# A minibinder against a nucleotide modification associated domain

A phenylalanine on a helix of the target, flanked by charged residues and a run of small side chains, was the landmark of this binding site. The target was a nucleotide modification associated domain-containing protein from metagenomes, possibly just one domain of it. Nothing was tested at the bench: all structures and effects on binding were computed.

Target sequence: MAGRKHGHPRLYEILTEAADLHNRKNRDYAQGGEPLGNFDRRAAIYGLYPGLDLTDPAIVAVLDLLKQLDAYLWMKSEGYEGETESKRARLLDVLVYAGIAMIQEEEDGR

Starting binder: GGNSPPAIAKAVRDMLRKSMTKEQVRALAKISDLKEQREIILEAFEKFAKENGVEVSPESAATGLQALIITDPEEAAAVID

The two are predicted to dock like this:
């Protein structure tokens, strides 16, 4: 029971939950459908970075991360009430995609 | 260039609606060589921009469209219509 008790204990639980989510979705890890309304926001976001190398798998993971983060921000902006589980799922996916991007960077030898 | 976020989004949407078919978008999505995919998208946008007087940077619009096709190819195709 030693070791990692210096951070917020809830953060550890959240990271564990994100890992469990990744395991459940690993076989079917494809983009989910998004409401068409986020198309314009994402096109704008991605297009701000025209020098991105989209053959870089770490970058591709971050594109999926941005999709989830945009969905979360949109829910907050529109004031969606009672969508706690959906908002939580977006943030858990952000953690998973960030972890995937870190793995891809490590495999690249950076 | 007119590279504001709204201009980029409009250029991507307009190119899809005016210059592409759903089948073309789906065919692009199946190209596993993403350098090849990008070159096709960039060439298509350069032609579209020239024909329609669009001032958005071809690189900005191509990155926006390519990223959307990579992350949500069916959603990108759904814009057409």
């Amino acid at each position: 029971m030693a070791g990692r008790k210096h951070g917020h204990p809830r953060l550890y639980e959240i990271l564990t939950e994100a890992a469990d989510l990744h395991n459940r979705k690993n076989r079917d890890y494809a983009q989910g459908g998004e409401p068409l309304g986020n198309f314009d926001r994402r096109a704008a976001i991605y297009g701000l970075y025209p020098g991105l190398d989209l053959t870089d798998p770490a970058i591709v993971a971050v594109l999926d991360l941005l999709k989830q983060l945009d969905a979360y921000l949109w829910m907050k902006s529109e004031g969606y009430e009672g969508e706690t589980e959906s908002k939580r799922a977006r943030l858990l996916d952000v953690l998973v995609y960030a972890g995937i991007a870190m793995i891809q960077e490590e495999e690249d030898g950076r | 260039g007119g590279n504001s976020p709204p201009a980029i989004a409009k250029a991507v949407r307009d190119m899809l609606r005016k210059s592409m078919t759903k089948e073309q978008v789906r065919a692009l999505a199946k190209i596993s060589d993403l350098k090849e995919q990008r070159e096709i998208i960039l060439e298509a946008f350069e032609k579209f921009a020239k024909e329609n007087g669009v001032e958005v940077s071809p690189e900005s619009a191509a990155t926006g469209l390519q990223a959307l096709i990579i992350t949500d190819p069916e959603e990108a195709a759904a814009v057409i219509d």

The phenylalanine was target F39. Each design was made from, and compared with, the parent sequence, meaning the best binder up to that point.

## 1. I70->T and V79->M

Mutating binder I70->T and V79->M was predicted to destabilize the complex. I70 on helix 4 had rested against target L54 and V60, and V79 on helix 5 against target F39. The variant could not be placed reliably, so its contacts and each mutation's role stayed unknown.

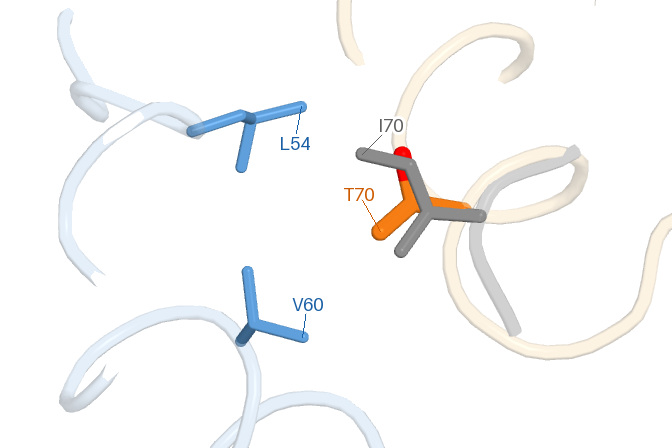
Binder I70->T, with the old side chain in gray, the new one in orange and target L54 and V60 in blue. Each close-up shows one of several predicted models, with close polar atoms joined by dashes; a bond that most other predictions lack is treated as absent in the text.

## 2. L34->Y

With L34->Y on binder helix 3, predicted affinity stayed about level. Leucine had touched target T55, and the larger tyrosine also reached L54, but binder K35 lost its contact with T55. The changes may have offset each other, and the parent sequence was retained.

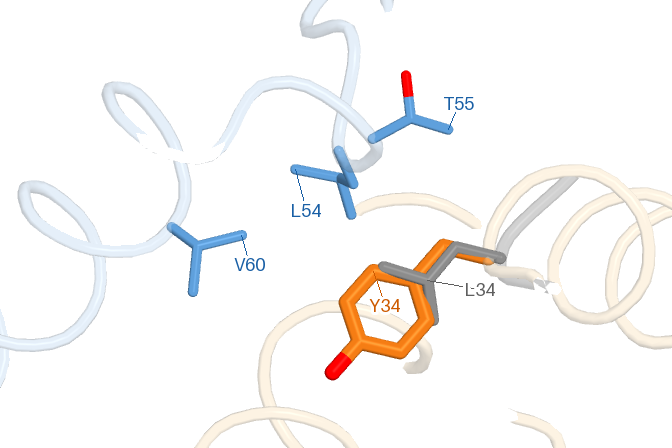
Binder L34->Y beside target L54, T55 and V60.

## 3. T71->V

T71->V on binder helix 4 was predicted to boost binding. Threonine had hydrogen-bonded to target R42 and lain against L63 and D64. Valine kept only the L63 contact, while binder A76 gained one with target F39 and binder K35 left target T55. Valine has a methyl in place of threonine's hydroxyl, which probably suited the neighboring leucine. V71 was carried forward.

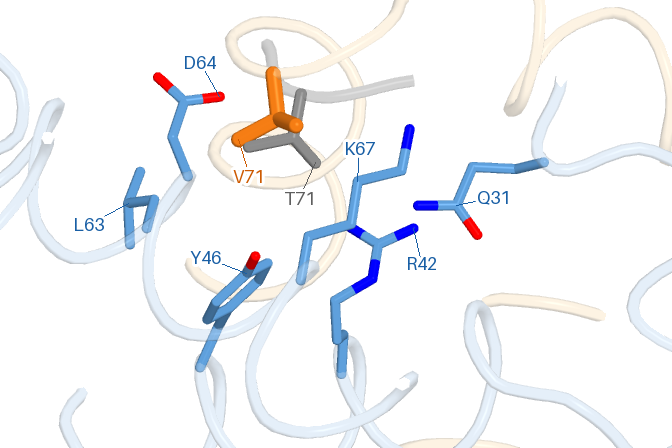
Binder T71->V among target R42, Y46, L63, D64 and K67.

## 4. I8->S

Computed binding went down with I8->S on binder helix 1. Isoleucine had covered target A44 and G47, whereas serine only grazed A44. Despite some new contacts elsewhere, binder P5, L16 and L68 lost touch with target L48, F39 and Y46, respectively. A short polar side chain was probably a poor cover for this flat, nonpolar patch.

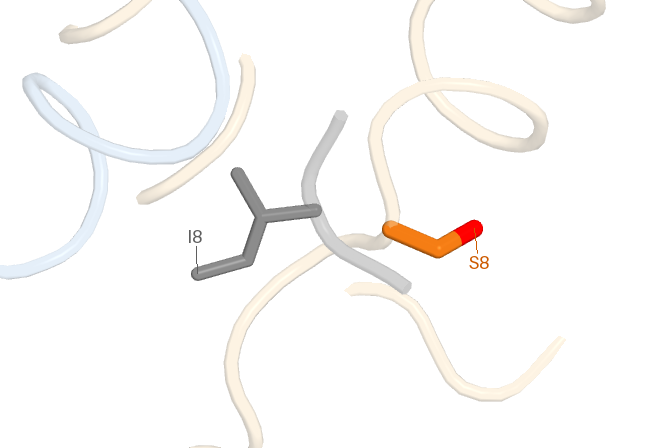
Binder I8->S, with the old binder superimposed on the new pose.

## 5. Q66->E, L68->A and I70->T

The modelled interface deteriorated sharply with Q66->E, L68->A and I70->T on binder helix 4. Position 66 still met target L54. L68 had spanned target F39, R42, A43 and Y46, but alanine reached only the aromatic residues. T70 skimmed target L54 and V60, where isoleucine had sat closely, and the binder shifted. Lost hydrophobic bulk was a likely cause, though no mutation was isolated.

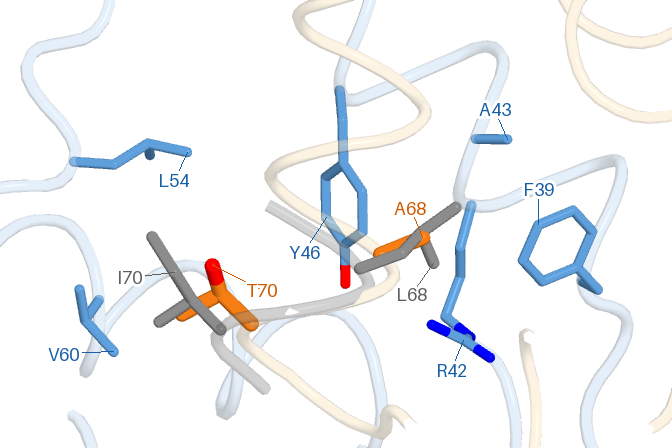
Binder L68->A and I70->T against target F39, R42, A43, Y46, L54 and V60.

## 6. I8->Q and V79->T

Predicted affinity fell steeply when the binder carried I8->Q and V79->T. Glutamine made only glancing contact with target A44, G47 and L48, replacing isoleucine's closer fit on A44 and G47. Threonine stayed against target F39, as valine had. Both mutations put polar groups on nonpolar surfaces, so either could have contributed.

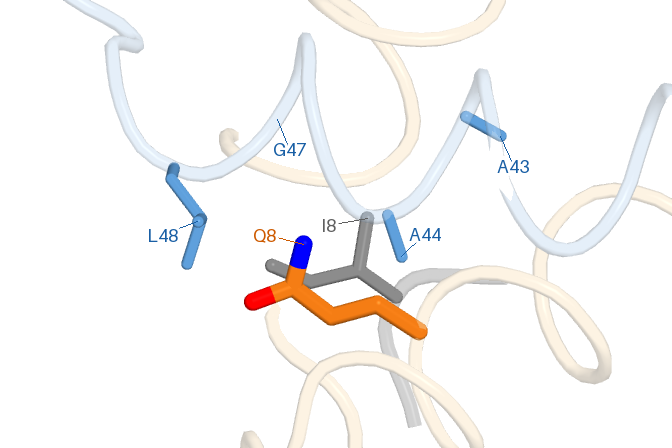
Binder I8->Q near target A43, A44, G47 and L48.

## 7. L68->P and E75->F

Together, binder L68->P and E75->F were predicted to destabilize the complex severely. L68 had sat among target F39, R42, A43 and Y46, while E75 on helix 5 had touched F39 and formed salt bridges with target R42 and K67. No trustworthy arrangement emerged for the variant. Proline may have distorted helix 4, and phenylalanine had no charge to sustain the salt bridges.

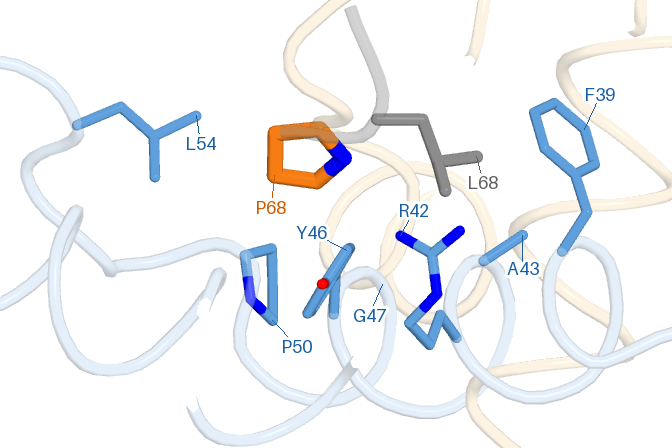
Binder L68->P, overlaid on the parent's pose, with target F39, R42, A43 and Y46.

## 8. E75->D and V79->I

E75->D and V79->I on binder helix 5 sent computed binding far down. The shorter aspartate lost glutamate's salt bridges to target R42 and K67 and scarcely reached F39 or R42. Position 79 still met target F39, which gained binder V12 but lost binder A76. Binder D72 picked up a salt bridge to target R42. The acid's reach may have mattered, although extra bulk at 79 could also have been responsible.

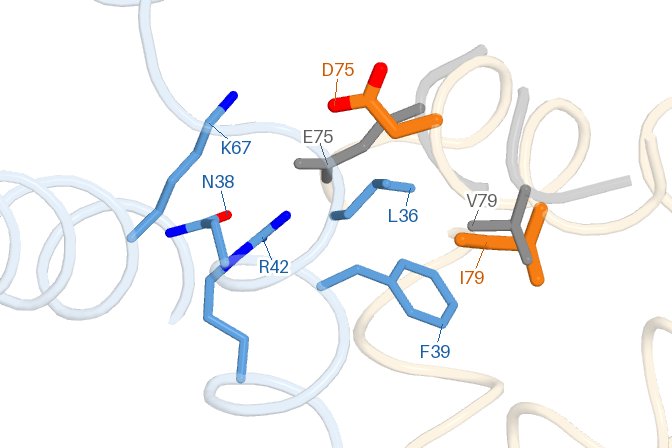
Binder E75->D and V79->I around target F39, R42 and K67.

## 9. S60->V and G64->A

Predicted affinity rose with S60->V and G64->A on binder helix 4. Serine had hydrogen-bonded to the backbone of target G47; valine gave up that bond and lay against both G47 and P50. Glycine had only brushed target A43, Y46 and G47, whereas alanine settled onto A43. Added nonpolar contact and alanine's preference for helices were both plausible reasons. The mutations entered the parent sequence together, their shares unresolved.

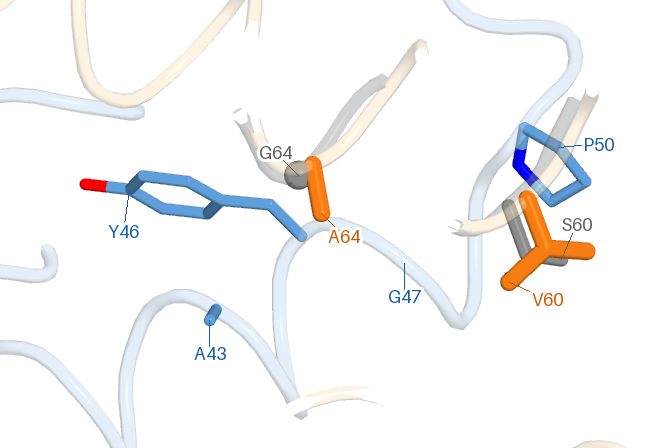
Binder S60->V and G64->A facing target A43, Y46, G47 and P50.

## 10. I8->M and D72->N

The binder pair I8->M and D72->N was predicted to diminish binding greatly. Methionine hardly engaged target A43 and A44, where isoleucine had covered A44 and G47. In the loop after binder helix 4, neutral asparagine lost aspartate's salt bridge to target K67. A new contact between binder P5 and target A44 apparently could not make up for the looser fit, the missing charge or both.

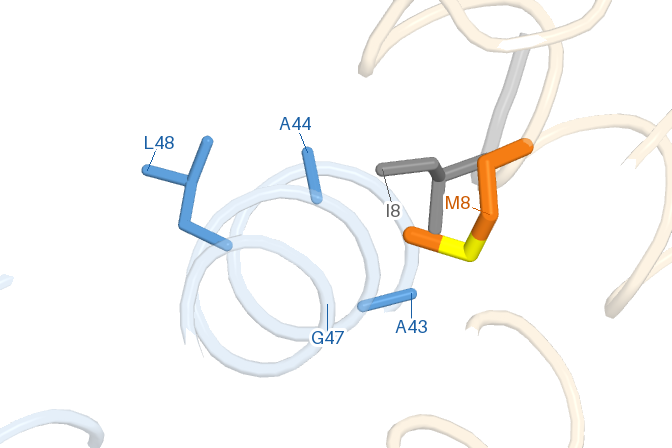
Binder I8->M beside target A43, A44, G47 and L48.

## 11. I8->V and R13->E

With I8->V and R13->E on binder helix 1, the modelled interface deteriorated. The smaller valine left target A44 and only grazed A43 and G47, while binder V12 moved from target A43 to F39. Glutamate touched target F39 and D40, but replaced arginine's salt bridge to D40 with a close pair of negative charges. Repulsion and reduced coverage may both have contributed.

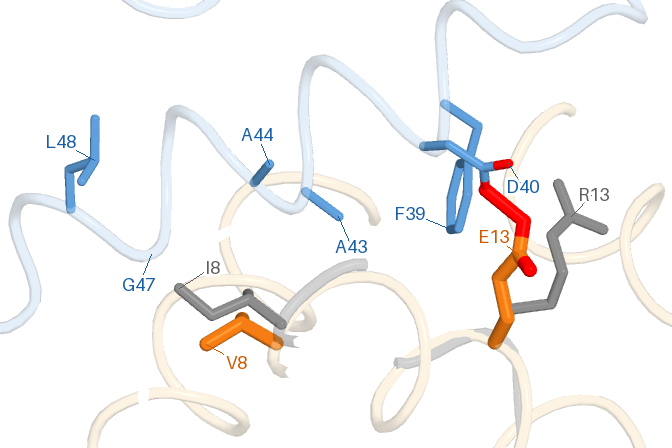
Binder R13->E and I8->V with target F39, D40, A43, A44 and G47.

## 12. R13->H, E59->N and A61->I

Combining binder R13->H, E59->N and A61->I was predicted to stabilize the complex. Histidine exchanged the salt bridge to target D40 for a hydrogen bond and also leaned on target L36. On binder helix 4, position 59 remained at the fringe of target P50, and position 61 had no consistent target contact before or after. Only position 13 visibly changed partners, but that did not establish it as the cause. All three mutations were carried forward.

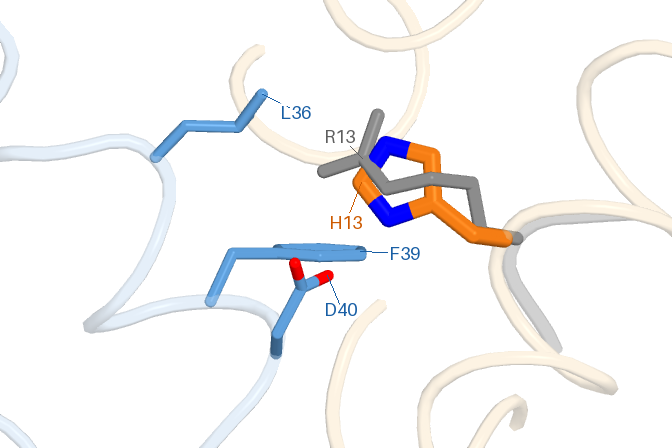
Binder R13->H next to target L36, F39 and D40.

## 13. V60->N

Computed binding dropped sharply with binder V60->N. Valine had lain against target G47 and P50, and the variant had no dependable placement. Since the earlier serine had been tolerated in a different background, polarity alone seemed an incomplete explanation. Asparagine's larger polar group may have fitted this close approach poorly.

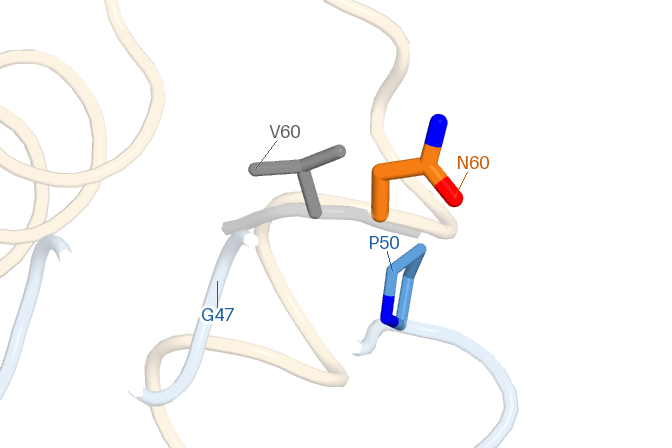
Binder V60->N, overlaid on the parent's pose, near target G47 and P50.

## 14. H13->R and I40->K

Binder H13->R with I40->K left computed binding essentially unchanged. Arginine restored the salt bridge to target D40 and gave up histidine's contact with target L36. Position 40 on binder helix 3 made no lasting target contact either way. This suggested that both arginine and histidine could serve at 13, though I40->K might have masked a difference. The parent sequence kept H13 and I40.

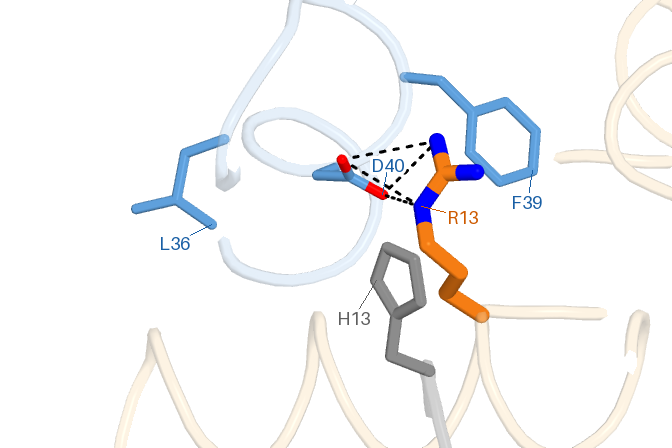
Binder H13->R alongside target L36, F39 and D40.

## 15. L16->Y

L16->Y on binder helix 1 caused a large fall in predicted affinity. Leucine had rested on target F39. The variant's position was too uncertain for contacts to explain the result, but a bulkier ring with a hydroxyl may have crowded that space.

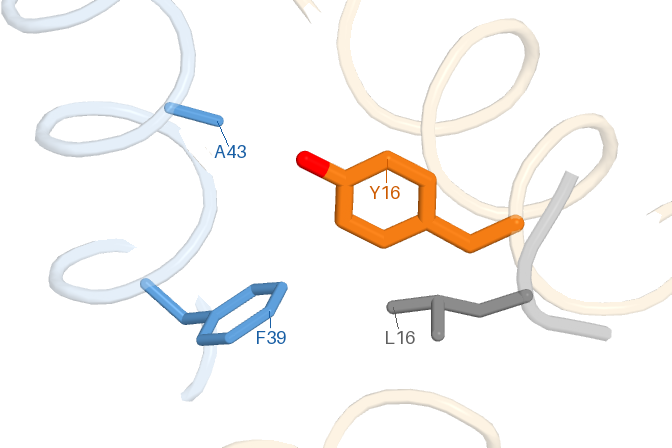
Binder L16->Y, overlaid on the parent's pose, beside target F39 and A43.

## 16. A9->D, L16->A and L68->K

Binder A9->D, L16->A and L68->K were predicted to diminish binding drastically. A9 had touched target D40, L16 had met F39, and L68 had spanned F39, R42, A43 and Y46. No reliable complex emerged. Judging from the parent, aspartate could have repelled target D40, alanine could have left a gap, and lysine could have buried a positive charge near target R42.

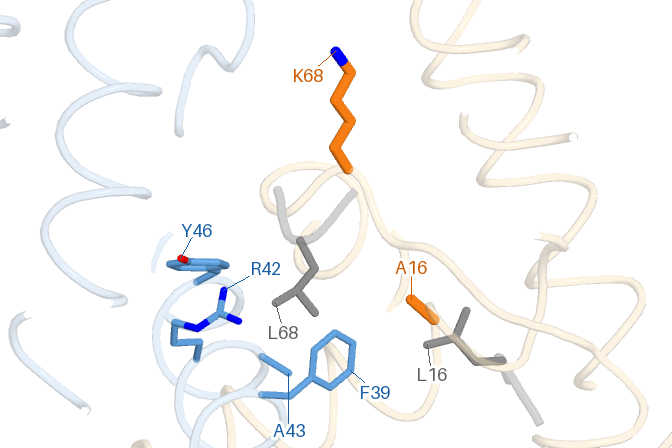
Binder L68->K and L16->A, overlaid on the parent's pose, with target F39, R42, A43 and Y46.

## The resulting binder

Design 12 was the best overall, carrying R13->H, E59->N, S60->V, A61->I, G64->A and T71->V. Its predicted binding was far better than the starting binder's, and its interface was modelled with confidence.

Final binder: GGNSPPAIAKAVHDMLRKSMTKEQVRALAKISDLKEQREIILEAFEKFAKENGVEVSPNVIATALQALIIVDPEEAAAVID

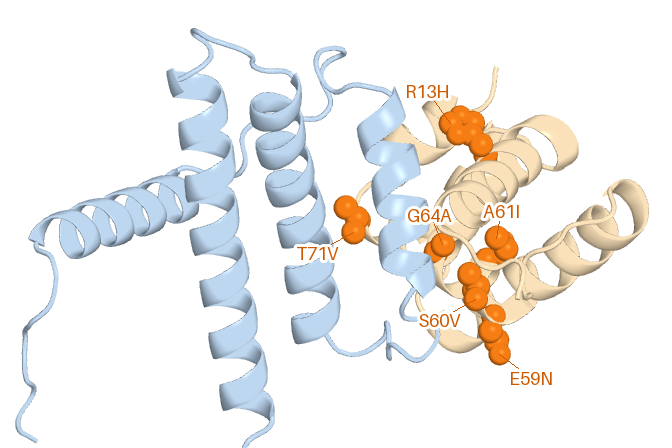
The whole final complex, with the target in pale blue, the binder in pale orange and side chains changed from the start as orange spheres.

## What the predictions favored

The predictions favored a closely fitted nonpolar face. Binder L16, L68, A76 and V79 surrounded target F39, with L68 extending to R42, A43 and Y46. Binder I8, V12, V60 and A64 covered the shallow surface of target A43, A44, G47 and P50. Binder I70 met target L54 and V60, and valine outperformed threonine at binder position 71, beside target L63.

Polar residues bordered this face: histidine or arginine at binder position 13 for target D40, binder T63 for the backbone of target P50, and acidic binder D72 and E75 for target K67, with E75 also reaching R42.

The clearest things to avoid in the binder were serine at 8, tyrosine at 16 and asparagine at 60, each unfavorable alone. Combined mutations argued more tentatively against other replacements of I8, against replacing L68, I70 or V79, against acids facing target D40, and against neutralizing D72 or shortening E75.